Researcher: How does a small helical binder grip a patch where greasy aromatic side chains lie right beside acidic ones? Covering the rings sheds water, but covering a carboxylate is costly unless it gets a partner. That is the problem on this target, a DUF2384 domain-containing protein from Georgenia, and the starting design is an 81-residue minibinder.

Target: MAVSERWKALIGPFYTSVDLEWWLGLSEQRIRRRVRAGELLAVRDRSGEAHFPVWQFHPDGRVIEGLSDVWRALGERSAVEKARWMRRSRPDLGGRCPVEALAHAHPADVRTIVAMAAADEVTWAQ

Starting binder: MTEEEFKKKKYKAYVEMQDYALYLKDQRNSPNPDKKEARRKYKELLKEVYDEDLQKDKEFRKYAKRFLKFLEKLLKEIDKK

Modelled complex:
Amino acid sequence: MAVSERWKALIGPFYTSVDLEWWLGLSEQRIRRRVRAGELLAVRDRSGEAHFPVWQFHPDGRVIEGLSDVWRALGERSAVEKARWMRRSRPDLGGRCPVEALAHAHPADVRTIVAMAAADEVTWAQ
Amino acid sequence: MTEEEFKKKKYKAYVEMQDYALYLKDQRNSPNPDKKEARRKYKELLKEVYDEDLQKDKEFRKYAKRFLKFLEKLLKEIDKK
Repeated sequence: MAVSERWKALIGPFYTSVDLEWWLGLSEQRIRRRVRAGELLAVRDRSGEAHFPVWQFHPDGRVIEGLSDVWRALGERSAVEKARWMRRSRPDLGGRCPVEALAHAHPADVRTIVAMAAADEVTWAQ
Repeated sequence: MTEEEFKKKKYKAYVEMQDYALYLKDQRNSPNPDKKEARRKYKELLKEVYDEDLQKDKEFRKYAKRFLKFLEKLLKEIDKK
């Protein structure tokens, strides 16, 4: 069940599924359903255990809208590569990282950030 | 106080609660957690959570009540070590 300390440092910090059950009042089944529906981001380690990046949440516990869509748009990149992309400051976002931009985004801005992820994924593979 | 000032205070309290939970999770992973310091920090957090103005807000009270239960769970896990 070991998770690489580097992997944890680069993607984390994380909540566990049990943490979310207590914090959000959700059952394990509801957490799984929200992950499948793209409403909650889970990152799985080599053992298949789900880890929930803290940075996907507003401080009040709401999940940042569009974050899972951006994650999917980054395609086959590793979780580390995706996390770096999500948290790297960008000039075209006014110096904010994509997570910060999504946290305060208008719905139209969410689609733009998803498109940026998709575009970068294409050139990234090259 | 103004609506903007209240929103800022409420946001800060949410952030402080989350930061403390992350601190507790780090302590839970430690082979030798500092139980006394964890409890001292919890008492300081409660002063911020039980701010008079924040307690008048129903949304904040409901969230804080659930979050404090989560924090007590984490503290109990640390106490077992």

Modeller: Every structure and outcome here comes from a prediction, and no binding has been measured. The binder uses helices 1 and 4. On helix 1, Tyr11, Tyr14 and Val15 gather around the target's Pro59, Leu22 rests on its Tyr15 and Val54, and Lys25 and Arg28 form salt bridges with its Asp19. On helix 4, Tyr63, Arg66, Phe67, Phe70 and Lys73 cover a stretch centred on the target's Trp22 and Trp23. Each variant is compared with the parent, meaning the best design up to that point.

Researcher: Is predicted binding lower or higher after changing the binder's Val15 to Ile and Phe70 to Glu together?

Modeller: Much lower, with no reliable bound arrangement. In the parent, Val15 touches the target's Pro59, while Phe70 lies against its Tyr15, Asp19, Trp22 and Trp23. Ile adds only a little bulk, whereas Glu swaps a ring for a charge next to an acid. That makes Glu the likelier culprit, but this pair cannot separate them. The starting design remains the parent.

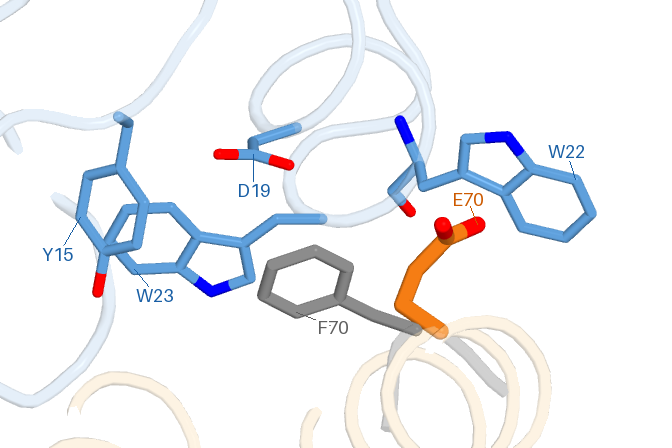
Phe70 to Glu, laid onto the parent's pose by the target's Tyr15, Asp19, Trp22 and Trp23, with the old side chain gray, the new one orange and target residues blue. Throughout, dashed lines are the polar contacts of just the one model drawn; a bond that most other predictions lack is treated as absent in the text.

Researcher: Does Gln18 to Phe, on helix 1, sacrifice predicted binding strength?

Modeller: No, predicted strength improves. Gln18 only grazes the target's Tyr15, Trp23, Val54, Phe57, His58 and Pro59. Phe settles against Trp23, Val54 and Pro59, so a ring probably fills a nonpolar hollow that the polar amide leaves loosely occupied. This variant becomes the parent.

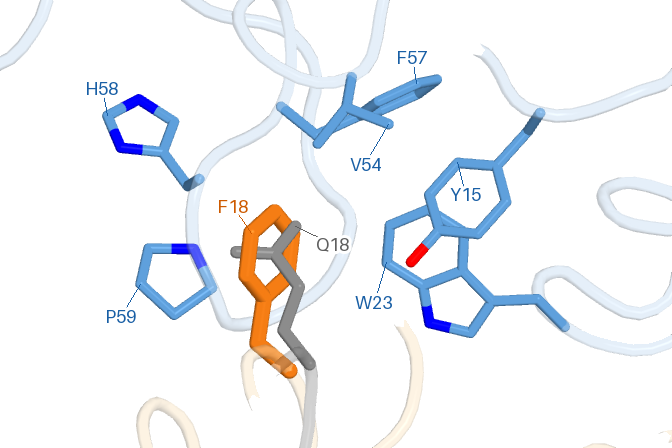
Gln18 to Phe, with the target's Tyr15, Trp23, Val54, Phe57, His58 and Pro59.

Researcher: Should I prioritize Lys73 to Phe when choosing which binders to make?

Modeller: There is no particular reason to; predicted binding is about the same. Lys73 already leans on the target's Trp22, and Phe keeps that contact while also reaching its Val18. The extra contact brings no clear gain, so the parent keeps Lys.

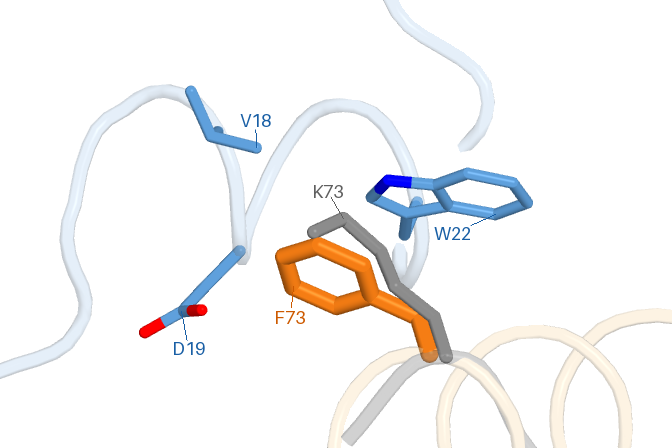
Lys73 to Phe, with the target's Val18, Asp19 and Trp22.

Researcher: Does Arg66 to Tyr impair modelled binding?

Modeller: Yes, it is predicted to be severely impaired, and the binder has no dependable position on the target. Arg66 lies along the target's Trp23 and Leu24. Its long, flexible chain can follow that surface while keeping its charge near water, which a rigid ring may be unable to match. Arg stays.

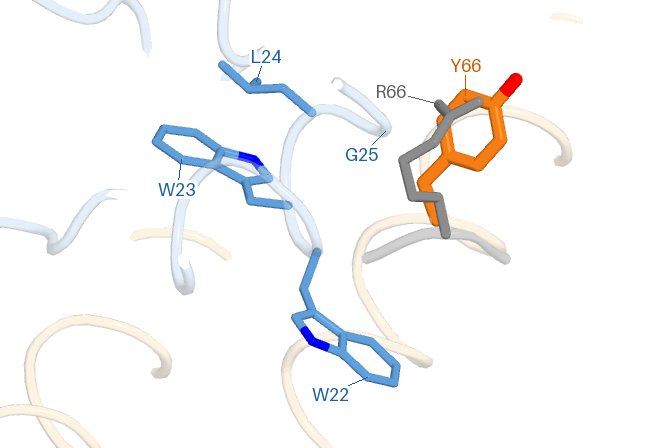
Arg66 to Tyr, laid onto the parent's pose by the target's Trp22, Trp23, Leu24 and Gly25.

Researcher: Suppose Phe70 to Glu were introduced alone. What would happen?

Modeller: Binding is predicted to weaken drastically, again without a credible complex. Glu gives up the ring's fit among the target's Tyr15, Trp22 and Trp23 and would put a negative charge by its Asp19. This substitution is damaging enough by itself, which leaves the effect of Val15 to Ile unknown. Phe70 is retained.

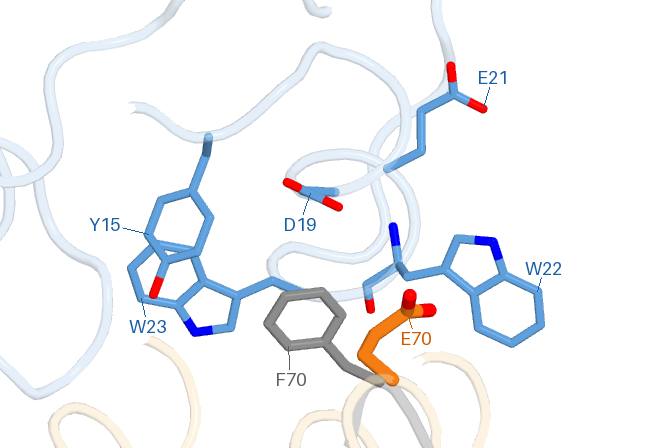
Phe70 to Glu, laid onto the parent's pose by the target's Tyr15, Asp19, Glu21, Trp22 and Trp23.

Researcher: Tell me whether Tyr14 to Lys raises, lowers or preserves predicted binding.

Modeller: The prediction is that it lowers it greatly, leaving the placement uncertain. Tyr14 covers the target's Pro59 and Asp60 in a loop. Lys might seem a natural partner for that Asp, but the broad face a ring offers to proline apparently matters more. The parent is unchanged.

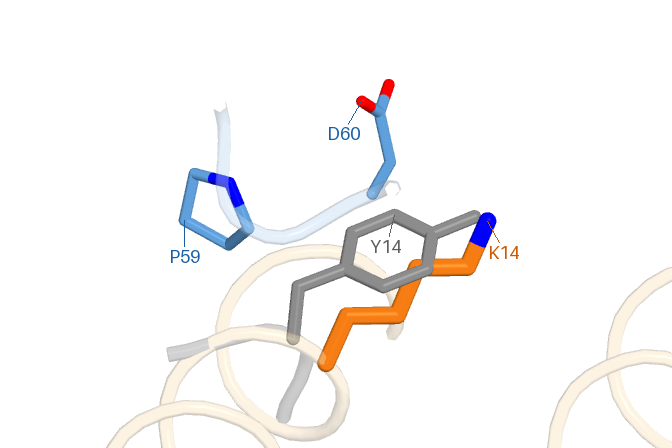
Tyr14 to Lys, with the target's Pro59 and Asp60.

Researcher: Is predicted binding lower or higher after Asn29 to Lys, on helix 1?

Modeller: Lower, in the model. Neither side chain makes lasting contact with the target, so the contacts do not explain the drop. Asn stays.

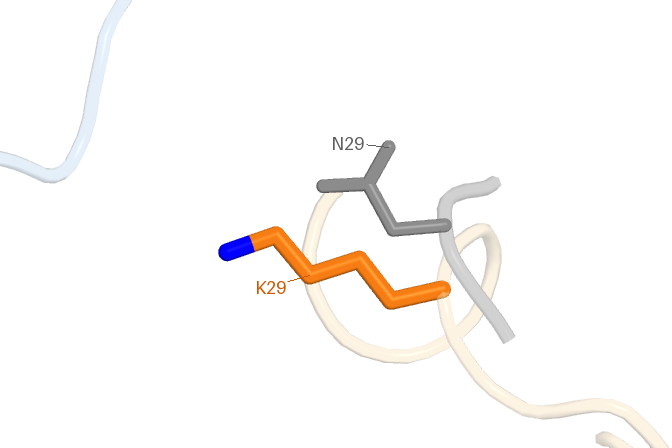
Asn29 to Lys, with no target residue close enough to be drawn.

Researcher: Does Arg28 to Ala sacrifice predicted strength?

Modeller: No, the computed strength improves. Arg28 forms a salt bridge with the target's Asp19, and Ala makes no persistent contact. The binder's Lys25 now packs against Asp19, keeping its own salt bridge but losing a hydrogen bond to the backbone of the target's Phe14. Perhaps a second positive partner there is redundant, and Ala also suits a helix well. Ala28 joins Phe18 in the parent.

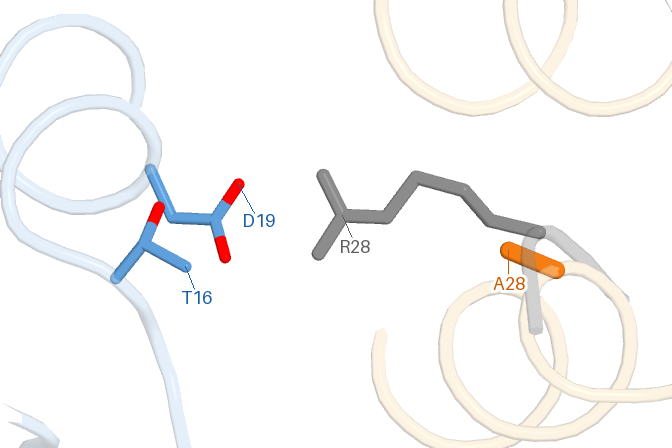
Arg28 to Ala, with the target's Thr16 and Asp19.

Researcher: Should I prioritize Phe70 to Leu?

Modeller: No, deprioritize it; predicted binding falls steeply and no convincing complex emerges. Leu is hydrophobic and adds no charge, so the trouble at this position goes beyond repulsion. The target's Tyr15, Trp22 and Trp23 seem to need the size and flat shape of the ring, which the parent keeps.

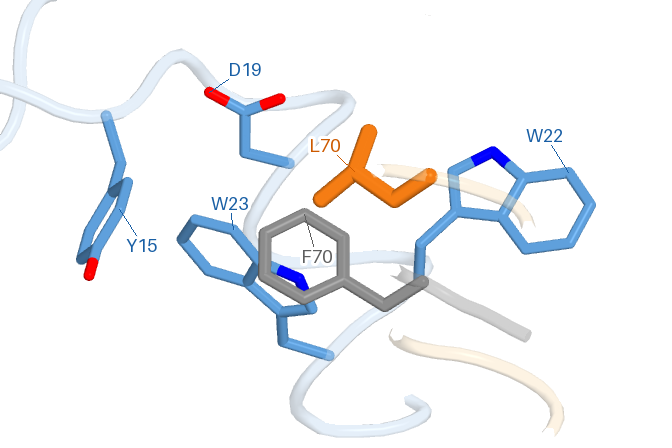
Phe70 to Leu, with the target's Tyr15, Asp19, Trp22 and Trp23.

Researcher: Does Lys25 to Met impair modelled binding?

Modeller: Yes, the predicted damage is large, and the model cannot place the binder with confidence. Lys25 lays its carbon chain against the target's Tyr15 and pairs its amine with the target's Asp19. Met has a similar reach but no charge, which points to the salt bridge as the important loss. Lys stays.

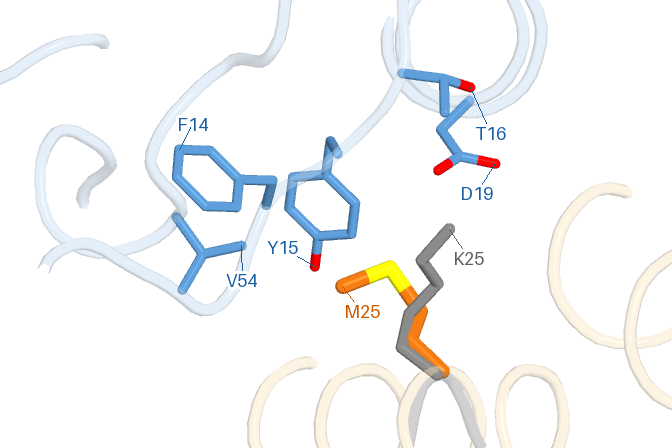
Lys25 to Met, laid onto the parent's pose by the target's Phe14, Tyr15, Thr16, Asp19 and Val54.

Researcher: Suppose Lys25 became Leu instead. What would happen?

Modeller: Binding is expected to weaken sharply. Leu still touches the target's Tyr15, but the contact and salt bridge with its Asp19 disappear, and the binder shifts on the surface. Together with Met, this suggests that nonpolar contact cannot stand in for the charge. The parent stands.

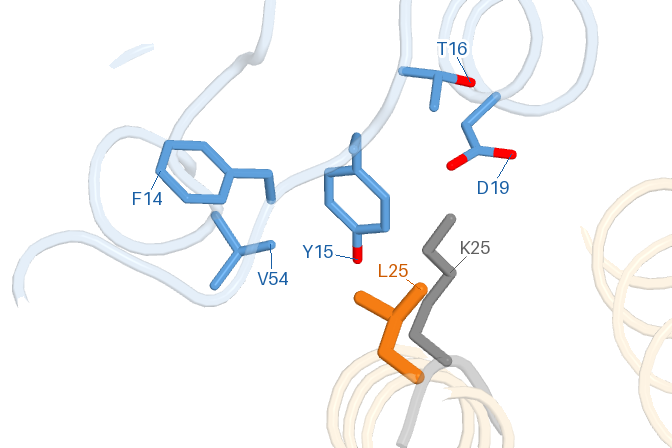
Lys25 to Leu, with the target's Phe14, Tyr15, Thr16, Asp19 and Val54.

Researcher: Does Phe70 to Ile raise, lower or preserve predicted binding?

Modeller: It lowers it heavily in the model, with no trustworthy bound structure. Ile branches close to the backbone and probably cannot spread across the target's Tyr15, Trp22 and Trp23 as Phe does. Like Glu and Leu, it lacks the ring, and it is not carried forward.

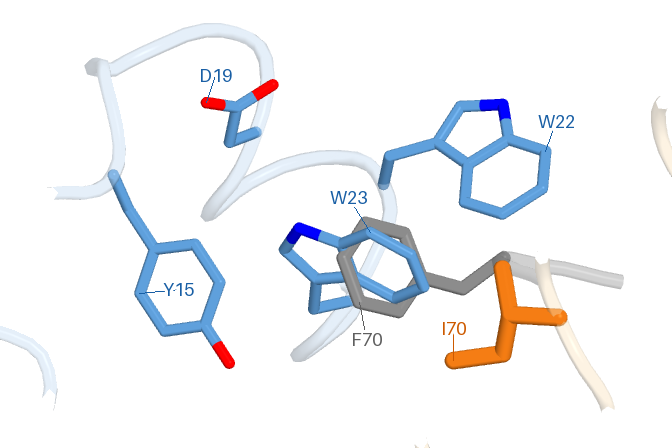
Phe70 to Ile, with the target's Tyr15, Asp19, Trp22 and Trp23.

Researcher: Is predicted binding lower or higher with both Phe67 to Ile and Lys73 to Ile?

Modeller: It is predicted to be far lower. Ile67 still contacts the target's Trp23 and Ile73 its Trp22, but the salt bridge that Lys73 makes with the target's Asp19 in this parent is gone. The binder's Tyr63 also loses its hydrogen bond to Trp23, and its Arg66 moves from the target's Trp23 and Leu24 to Trp22 and Gly25. Helix 4 seems to sit differently, though neither substitution can be singled out. Both are dropped.

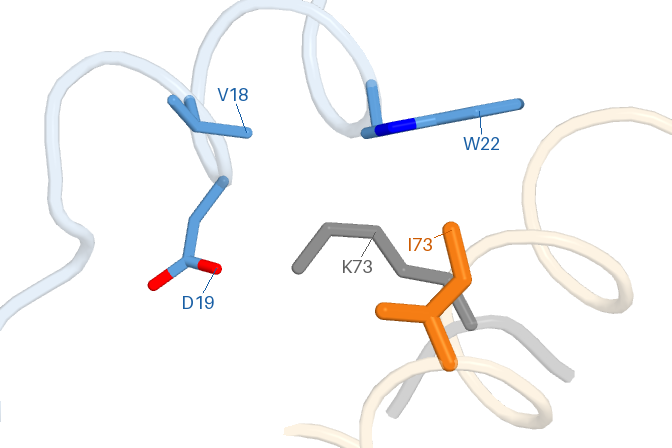
Lys73 to Ile, from the paired substitution, with the target's Val18, Asp19 and Trp22.

Researcher: Does Phe67 to Asn sacrifice predicted strength?

Modeller: No, it is predicted to improve. Phe67 presses on the target's Trp23, whereas Asn only brushes it, and the binder's Lys73 loses its salt bridge to the target's Asp19. Those losses do not account for a gain. They do suggest that neither this ring nor that salt bridge is essential. Asn67 enters the parent.

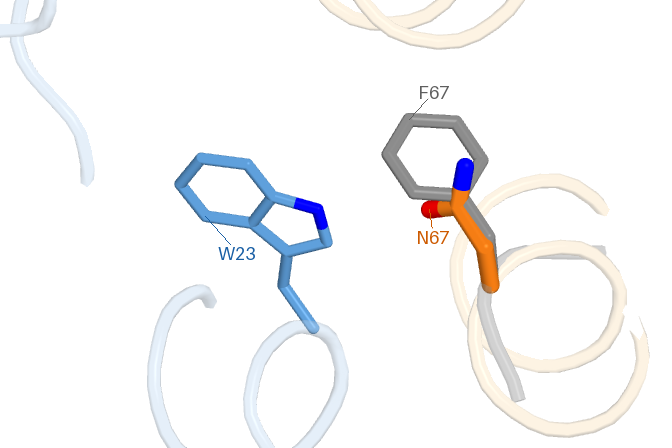
Phe67 to Asn, with the target's Trp23.

Researcher: Should I prioritize Tyr20 to Lys combined with Lys73 to Tyr?

Modeller: Yes, prioritize it; predicted binding rises. Position 20, on helix 1, has no consistent target contact before or after. Tyr73 keeps the contact with the target's Trp22 and adds its Val18. However, Phe reaches the same residues in an earlier parent without a clear benefit, so the credit has to go to the pair. Both are carried forward.

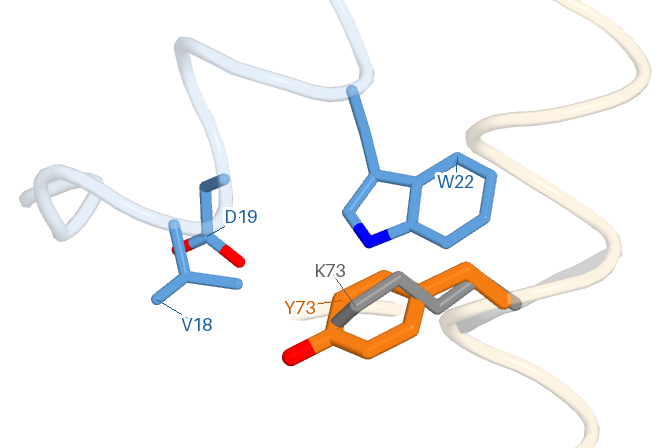
Lys73 to Tyr, from the paired substitution, with the target's Val18, Asp19 and Trp22.

Researcher: In this parent, does Tyr14 to Lys impair modelled binding?

Modeller: Yes, the model has it impaired, though less severely than before. Lys hardly reaches the target's Pro59 and Asp60, which Tyr covers. The binder's Tyr11 also comes off Pro59, and its Tyr63 loses the hydrogen bond to the target's Trp23, while its Asn67 gains one. The ring at 14 may therefore help hold neighbouring contacts in place, and it stays.

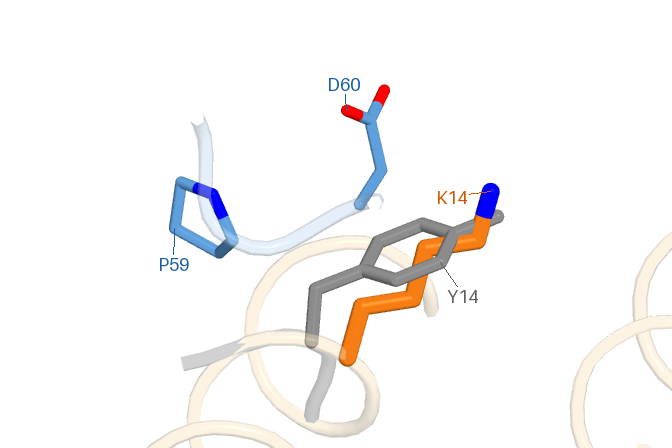
Tyr14 to Lys, with the target's Pro59 and Asp60.

Researcher: Suppose Leu74 to Glu were introduced on helix 4. What would happen?

Modeller: Binding would probably weaken a great deal, as the prediction gives no well-defined complex. Leu74 only skims the target's Asp19, so little direct contact is at stake. Glu may repel that carboxylate, or disturb the binder's own packing. Leu stays.

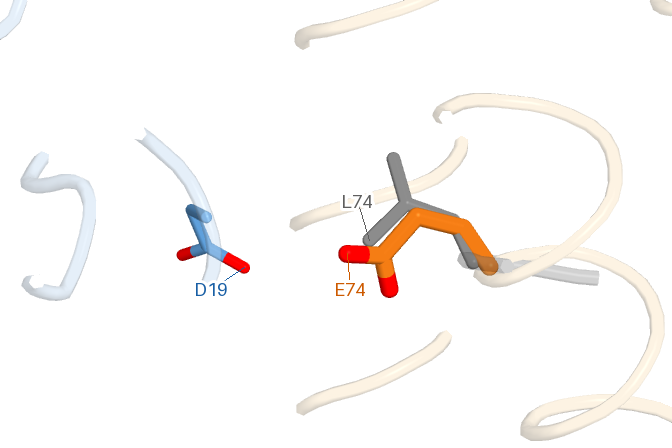
Leu74 to Glu, laid onto the parent's pose by the target's Asp19.

Researcher: Which design comes out best overall?

Modeller: The one carrying Gln18 to Phe, Tyr20 to Lys, Arg28 to Ala, Phe67 to Asn and Lys73 to Tyr. It is predicted to bind far better than the starting design, with a confidently modelled interface.

Final binder: MTEEEFKKKKYKAYVEMFDKALYLKDQANSPNPDKKEARRKYKELLKEVYDEDLQKDKEFRKYAKRNLKFLEYLLKEIDKK

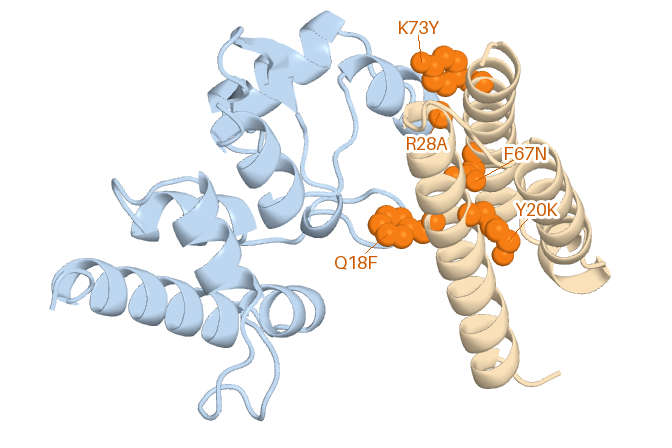
The whole final complex, with the target pale blue, the binder pale orange and side chains that differ from the start as orange spheres.

Researcher: So what does this target want from a binder?

Modeller: The predictions favor aromatic rings at particular spots: the binder's Phe70 among the target's Tyr15, Trp22 and Trp23, Phe18 against its Trp23, Val54 and Pro59, and Tyr14 over its Pro59 and Asp60. They also favor a positive charge at binder position 25 to pair with the target's Asp19, and Arg at 66 along its Trp23 and Leu24. The binder's Tyr11, Val15, Leu22, Lys69 and hydrogen-bonding Tyr63 complete the interface, though their individual importance is untested.

Elsewhere, the predictions favor Ala at binder position 28, Asn at 67, and Tyr73 together with Lys20, so more contact is not always better. They argue against Glu at 70 or 74 near the target's Asp19, aliphatic replacements for Phe70 or Lys25, Tyr at 66, Lys at 14 or 29, and Ile at 67 and 73 together.